The target was an HTH hxlR-type domain-containing protein from Acinetobacter, possibly a single domain of it.

Target sequence: MSKNYQKLEDVIGCKWSVSVLLAVATGINRPGMLEKHIDGISTKVLSERLRKLTVYGLLDKHSFAEIPPRTEYTLTLLGKKLISIIQQIHELDANSTDIH

Starting design, an 80-residue minibinder with two helices: SEEEEEEEEEEEEEYEYLQLMGYFRFLVRMLRRLERRLERLAKKAESKEDEEEIARIFRQIIALMEELLRVKEQMLKVAQ

Predicted starting complex, target first:
Amino acid sequence: MSKNYQKLEDVIGCKWSVSVLLAVATGINRPGMLEKHIDGISTKVLSERLRKLTVYGLLDKHSFAEIPPRTEYTLTLLGKKLISIIQQIHELDANSTDIH
Amino acid sequence: SEEEEEEEEEEEEEYEYLQLMGYFRFLVRMLRRLERRLERLAKKAESKEDEEEIARIFRQIIALMEELLRVKEQMLKVAQ
């Protein structure tokens, strides 16, 4: 597997960022559900990741005034584009040799 | 002759591949520079202006990743 593609995924920051984005892409859009879906992630780490991904412009946060209050996240156009690029890089890695 | 034309085509393809490889390495270096800048800014970001700058840098990183993908696709085509 190419070392360059591992580093490109790391550009987003930490290992949890790609996991969070992929989970949201499949429709898992609530913090509590994300925490259960992503093995080993703590509540604090997930909250920080969601905040940063929103600041980066990769996620949109939606708050609903109900009892109890509900928060959901969706991918922005930029977030969808990033996931698509990562997936295409993975496909090229599966079908090619190291460029170096 | 046909043999001379085939040899010239093979040499042109090898040259094109090397040019693409050099460009790819250049883009990777630029991507790493943007990554380091983003990471430094994200560590100390305290204002809305800092957050807006982070978002701008991230759009640049994504555009660069799109270009890397195109170059890699072209390199694979030439290598066949």
């Amino acid at each position: 597997m190419s070392k360059n593609y591992q580093k490109l995924e790391d550009v987003i920051g930490c290992k949890w960022s790609v996991s969070v984005l992929l989970a949201v892409a499949t429709g898992i859009n609530r913090p509590g559900m994300l925490e259960k879906h992503i093995d080993g992630i703590s509540t604090k780490v997930l909250s920080e990741r969601l905040r940063k991904l929103t600041v980066y412009g990769l996620l949109d946060k939606h708050s609903f005034a109900e009892i109890p209050p509900r928060t959901e996240y969706t991918l922005t156009l930029l977030g969808k584009k990033l996931i698509s690029i990562i997936q295409q890089i993975h496909e090229l890695d599966a079908n090619s040799t190291d460029i170096h | 002759s046909e043999e001379e034309e085939e040899e010239e085509e093979e040499e042109e393809e090898e040259y094109e591949y090397l040019q693409l490889m050099g460009y790819f390495r250049f883009l990777v270096r630029m991507l790493r520079r943007l990554e380091r800048r983003l990471e430094r800014l994200a560590k100390k970001a305290e204002s809305k202006e800092d957050e807006e700058e982070i978002a701008r840098i991230f759009r640049q990183i994504i555009a660069l990743m799109e270009e890397l993908l195109r170059v890699k696709e072209q390199m694979l085509k030439v290598a066949q």

The site was mostly helical. It drew on an N-terminal stretch of the target (including Tyr5, Leu8 and Val11), a central patch (Val55, Tyr56 and Leu58), and a helix face running from Leu78 to Leu92, followed by Ile99 in a loop. All structures and binding outcomes here were computed rather than measured. Each variant was made from the best design so far, the incumbent, and compared with it.

As far as predicted binding went, Arg59Gln in the binder's second helix was about neutral. It removed a positive charge, but neither version could be placed reliably on the target, so there were no contacts to interpret. The starting design stayed.

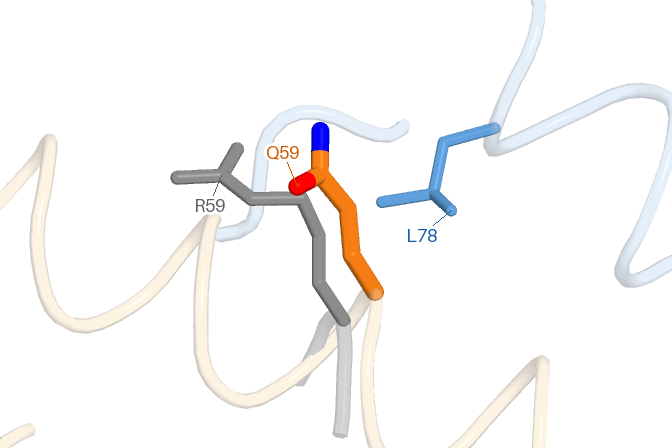
Arg59Gln near target Leu78, with the old side chain gray, the new one orange and the target blue. Dashes in these pictures mark polar contacts in a single prediction; some don't hold up in repeat predictions, and the text doesn't count them.

With Ile62Val, also in the second helix, predicted affinity increased. The binder now took up a well-defined position, with Val62 against target Leu78, Lys81 and Leu82. Valine keeps isoleucine's branched, nonpolar character with one carbon fewer, which suggested that space here was tight. This variant became the incumbent.

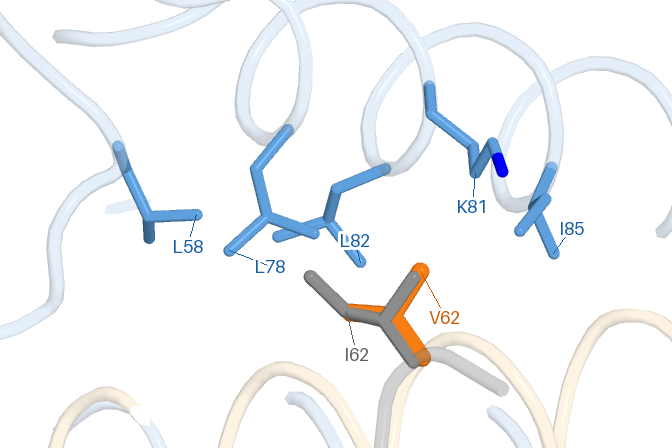
Ile62Val with target Leu58, Leu78, Lys81, Leu82 and Ile85.

The Val62Met variant showed far poorer modelled binding and was dropped. Where valine had nestled against target Leu78, Lys81 and Leu82, methionine left no dependable arrangement. Though flexible, it was probably too long.

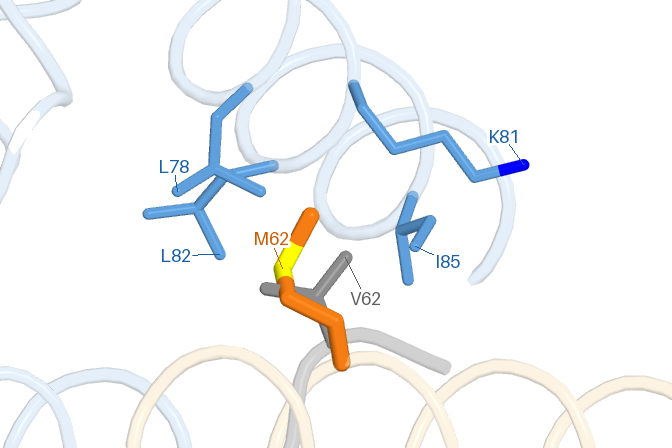
Val62Met with target Leu78, Lys81, Leu82 and Ile85.

What Val62Phe produced was much weaker predicted binding. With an aromatic ring in place of valine, the binder again had no settled position. Isoleucine, methionine and phenylalanine are all hydrophobic and all larger than valine, so size seemed the likely limit. Val62 was retained.

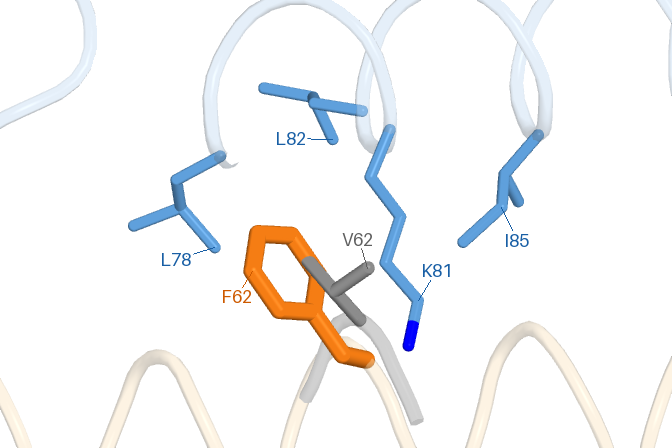
Val62Phe with target Leu78, Lys81, Leu82 and Ile85.

The variant carrying Tyr17Lys and Ile54Lys, one in each helix, was predicted to be the weaker binder and was set aside. Binder Tyr17 had only grazed target Ile99 and His100, while Ile54 had rested on target Tyr56. With both lysines, the placement became uncertain. Losing the nonpolar contact at position 54 was a plausible cause, though the substitutions were not separated.

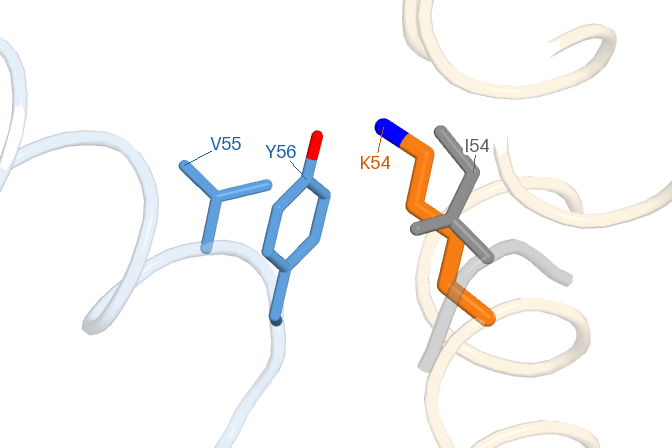
Ile54Lys with target Val55 and Tyr56.

For Val28Ala with Met65Trp, the model gave essentially unaltered binding. First-helix position 28 made no lasting contact in either form. Second-helix Met65 had touched target Leu82 and Ile85, whereas tryptophan reached Asn4, Ile85 and Ile89. The binder shifted: its Val62 gained target Ile85, but its Leu69, Glu73 and Leu76 lost target Ile89, Leu92 and Ile99, respectively. Gains and losses may have cancelled, and the incumbent stayed.

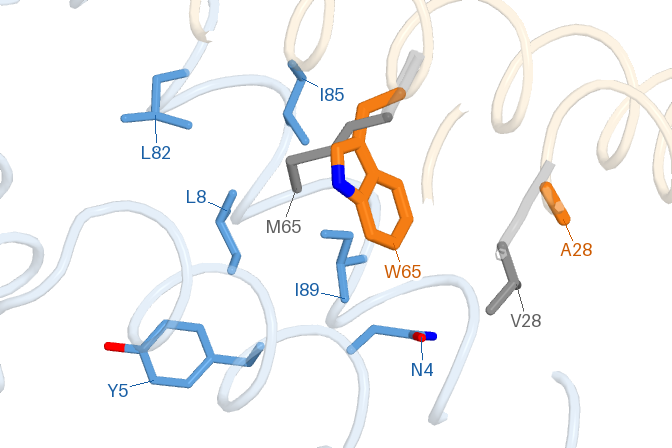
Met65Trp and Val28Ala with target Asn4, Tyr5, Leu8, Leu82, Ile85 and Ile89.

For predicted binding, Glu73Lys was beneficial. Late in the second helix, glutamate had leaned on target Leu92. Lysine kept that contact and added a hydrogen bond to target Gln88. Its long hydrocarbon stem and terminal amine can do both jobs, which probably explained the gain. Lys73 was carried forward.

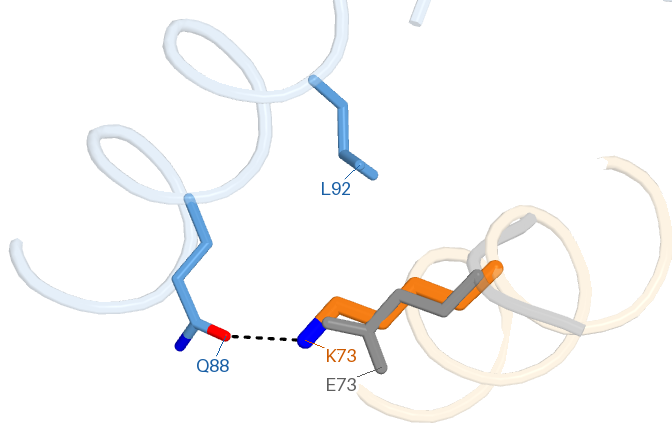
Glu73Lys with target Gln88 and Leu92.

With Glu66Lys and Ala79Leu in the second helix, computed affinity decreased sharply, and neither was kept. Binder Glu66 had formed a salt bridge with target Lys81 and lain against Ile85. Lysine lost the bridge, brought like charges together and only brushed Ile85. Position 79 had no stable contact either way, so the charge reversal was the likelier cause, although it was not tested alone.

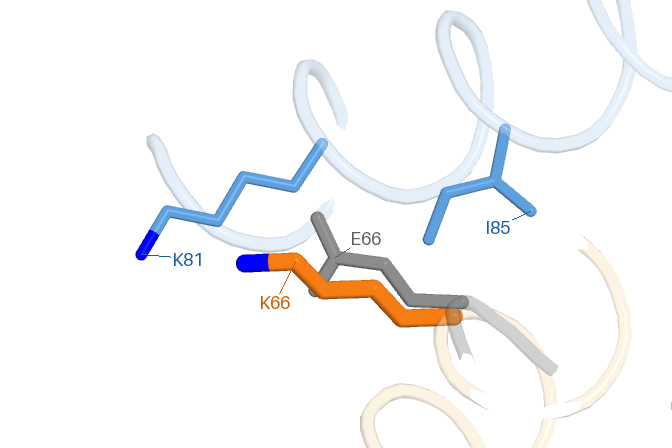
Glu66Lys with target Lys81 and Ile85.

The Ile54Asp variant showed poorer predicted binding and was rejected. Isoleucine had covered target Val55 and Tyr56, but the short, charged aspartate scarcely reached Tyr56. Elsewhere, binder Glu35 gained a hydrogen bond to the backbone of target Gly13 and binder Ala79 met target Ile99, while binder Arg59 lost target Leu78. As with the earlier lysine, charge appeared ill suited to position 54.

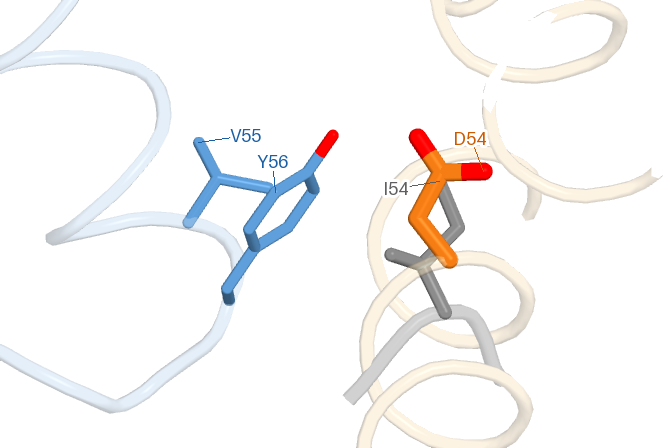
Ile54Asp with target Val55 and Tyr56.

What Glu51Ser and Ala55Tyr produced together was far weaker modelled binding. Early in the second helix, serine gave up glutamate's contact with target Val55. Alanine had skimmed target Val55 and Tyr56, whereas tyrosine lay against Leu78, and binder Phe24 picked up target Tyr5. Either the lost contact or the added bulk could have been responsible. The incumbent stood.

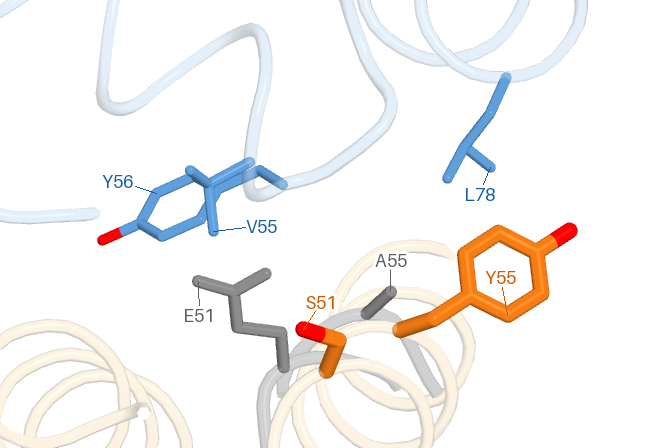
Ala55Tyr and Glu51Ser with target Val55, Tyr56 and Leu78.

The Glu35Leu variant, altered in the first helix, was computed to be the weaker binder and was not kept. Leucine preserved glutamate's contact with target Val11 and added Ile12, but binder Leu69 lost target Ile89. Extra local packing may have come at the expense of the other helix's fit.

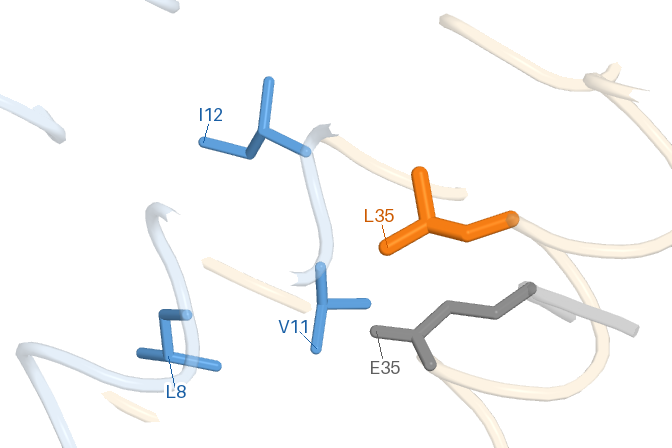
Glu35Leu with target Leu8, Val11 and Ile12.

For Lys73Ser with Gln80Val, the model gave severely impaired binding, and both were discarded. Serine lost lysine's hydrogen bond to target Gln88 and most of its contact with Leu92. The binder's terminal residue 80 had no consistent partner before or after, so suspicion fell mainly on the shortened side chain at 73.

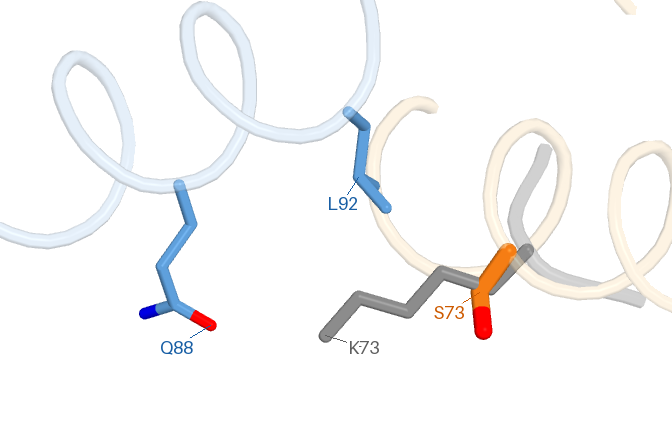
Lys73Ser with target Gln88 and Leu92.

As far as modelled binding went, Glu35Gln with Glu39His was beneficial. Glutamine touched target Val11 as glutamate had, and position 39 made no persistent contact in either form, so the contacts did not explain the gain. Removing two negative charges from the first helix may have helped. Both substitutions entered the incumbent.

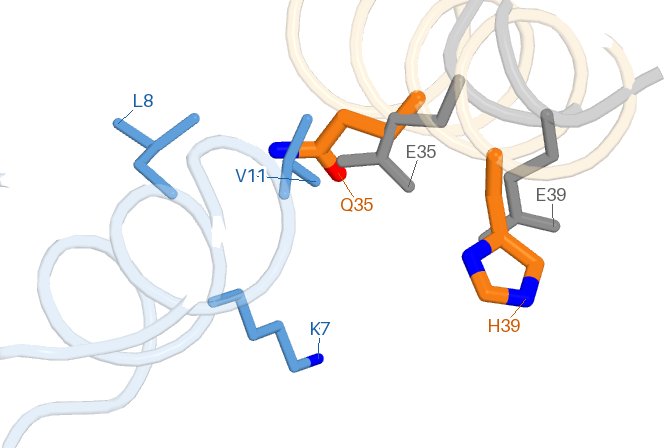
Glu35Gln and Glu39His with target Lys7, Leu8 and Val11.

With Gln35Phe, predicted affinity fell far below the incumbent's. The ring added target Ile12 to the existing Val11 contact, and the binder shifted. Like leucine before it, a hydrophobic residue here touched more of the target yet fared worse, perhaps by disturbing the wider fit. Gln35 stayed.

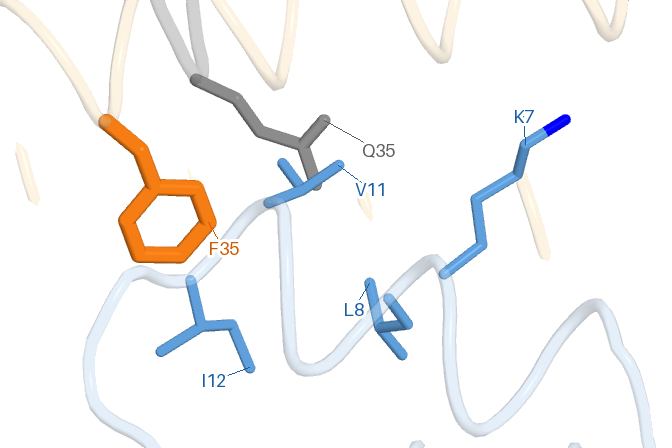
Gln35Phe with target Lys7, Leu8, Val11 and Ile12.

The variant combining Phe58Met and Lys72Arg in the second helix showed better predicted binding. Methionine kept phenylalanine's contacts with target Tyr56 and Leu58 but gave up Leu82. Arginine kept lysine's contact with target Leu92 and extended to Ile99, while binder Ile61 gained target Val11. Flexibility at 58, reach at 72, or both could have helped, and the pair was carried forward.

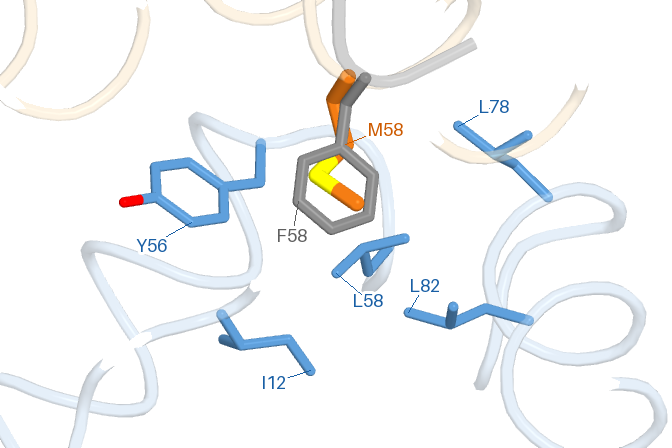
Phe58Met with target Ile12, Tyr56, Leu58, Leu78 and Leu82.

What Leu76Val produced was roughly unaltered binding in the model. Near the end of the second helix, leucine had rested on target Leu92 and Ile99, whereas valine only grazed Leu92 and Ser96. Binder Phe24 also lost target Tyr5. These peripheral contacts apparently mattered little, and the incumbent remained.

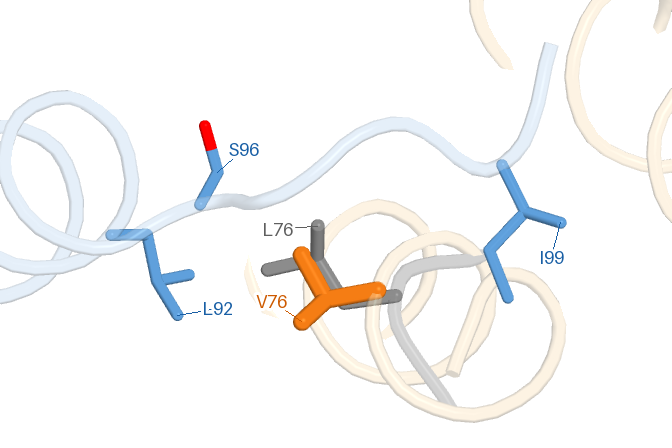
Leu76Val with target Leu92, Ser96 and Ile99.

The variant with Leu31Tyr and Ile61Arg, one in each helix, was predicted to bind about as well as the incumbent and was not adopted. Position 31 traded target Leu8 for packing against Ile12 and a hydrogen bond to its backbone. Position 61 traded target Val11 for a faint touch on Ile12. As the binder shifted, its Phe24 moved from target Tyr5 to Leu8, its Met65 exchanged target Leu8 for Ile12, and its Val28 replaced Gln35 on target Val11. The contacts seemed to have been redistributed without net gain.

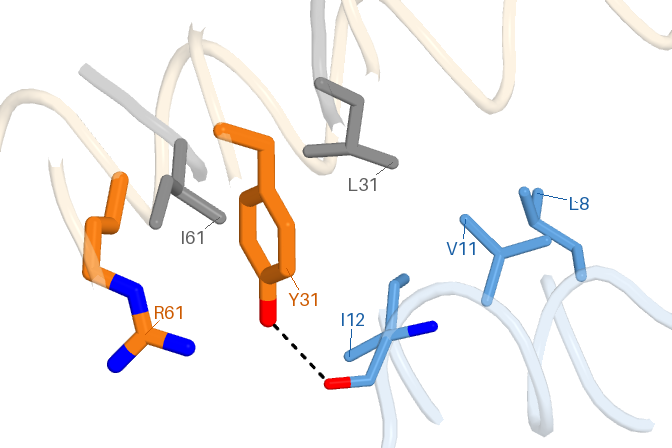
Leu31Tyr and Ile61Arg with target Leu8, Val11 and Ile12.

For Phe26Arg, the model gave much the same binding. Neither side chain engaged the target from this first-helix position, which probably explained why such different chemistry was tolerated. Binder Glu66 lost its packing against target Lys81 without evident cost. The incumbent was retained.

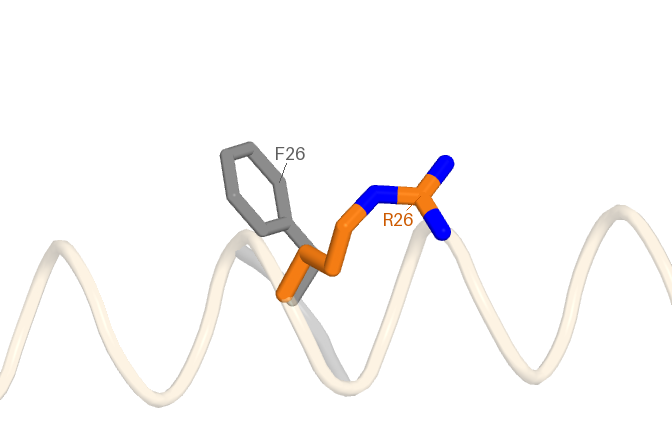
Phe26Arg, with no target residue near enough to be drawn.

The best design overall carried Glu35Gln, Glu39His, Phe58Met, Ile62Val, Lys72Arg and Glu73Lys. It was predicted to bind far better than the starting design, through a confidently modelled interface.

Final sequence: SEEEEEEEEEEEEEYEYLQLMGYFRFLVRMLRRLQRRLHRLAKKAESKEDEEEIARIMRQIVALMEELLRVRKQMLKVAQ

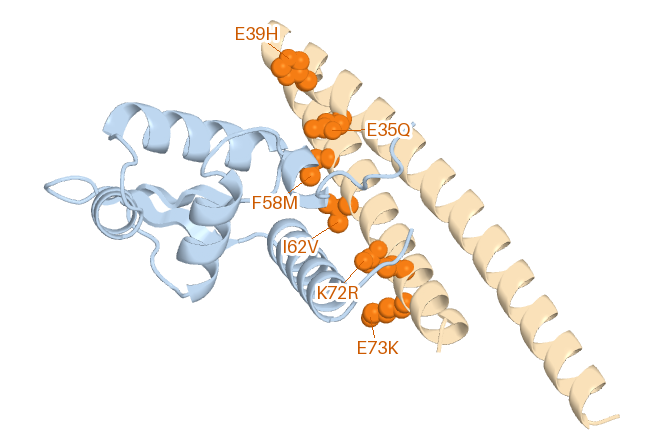
The final complex, with the target pale blue, the binder pale orange and the side chains that differ from the start as orange spheres.

The predictions favored an interface carried mainly by the binder's second helix. At its center they preferred a small valine at 62, against target Leu78, Lys81 and Leu82. Nonpolar binder residues flanked it: Ile54 and Met58 on the patch around target Tyr56, and Met65 and Leu69 around target Ile85. Charged residues suited places where they had partners, with binder Glu66 opposite target Lys81 and binder Lys73 reaching target Gln88. Binder Arg72, favored together with Met58, spanned target Leu92 and Ile99. On the first helix, the neutral, polar Gln35 beside target Val11 was favored together with His39.

The predictions argued against larger side chains at binder position 62, charge at 54 and bulky hydrophobic residues at 35. Less certainly, since the evidence came from paired substitutions, they also disfavored a positive charge at 66, a short side chain at 73, and serine at 51 combined with tyrosine at 55.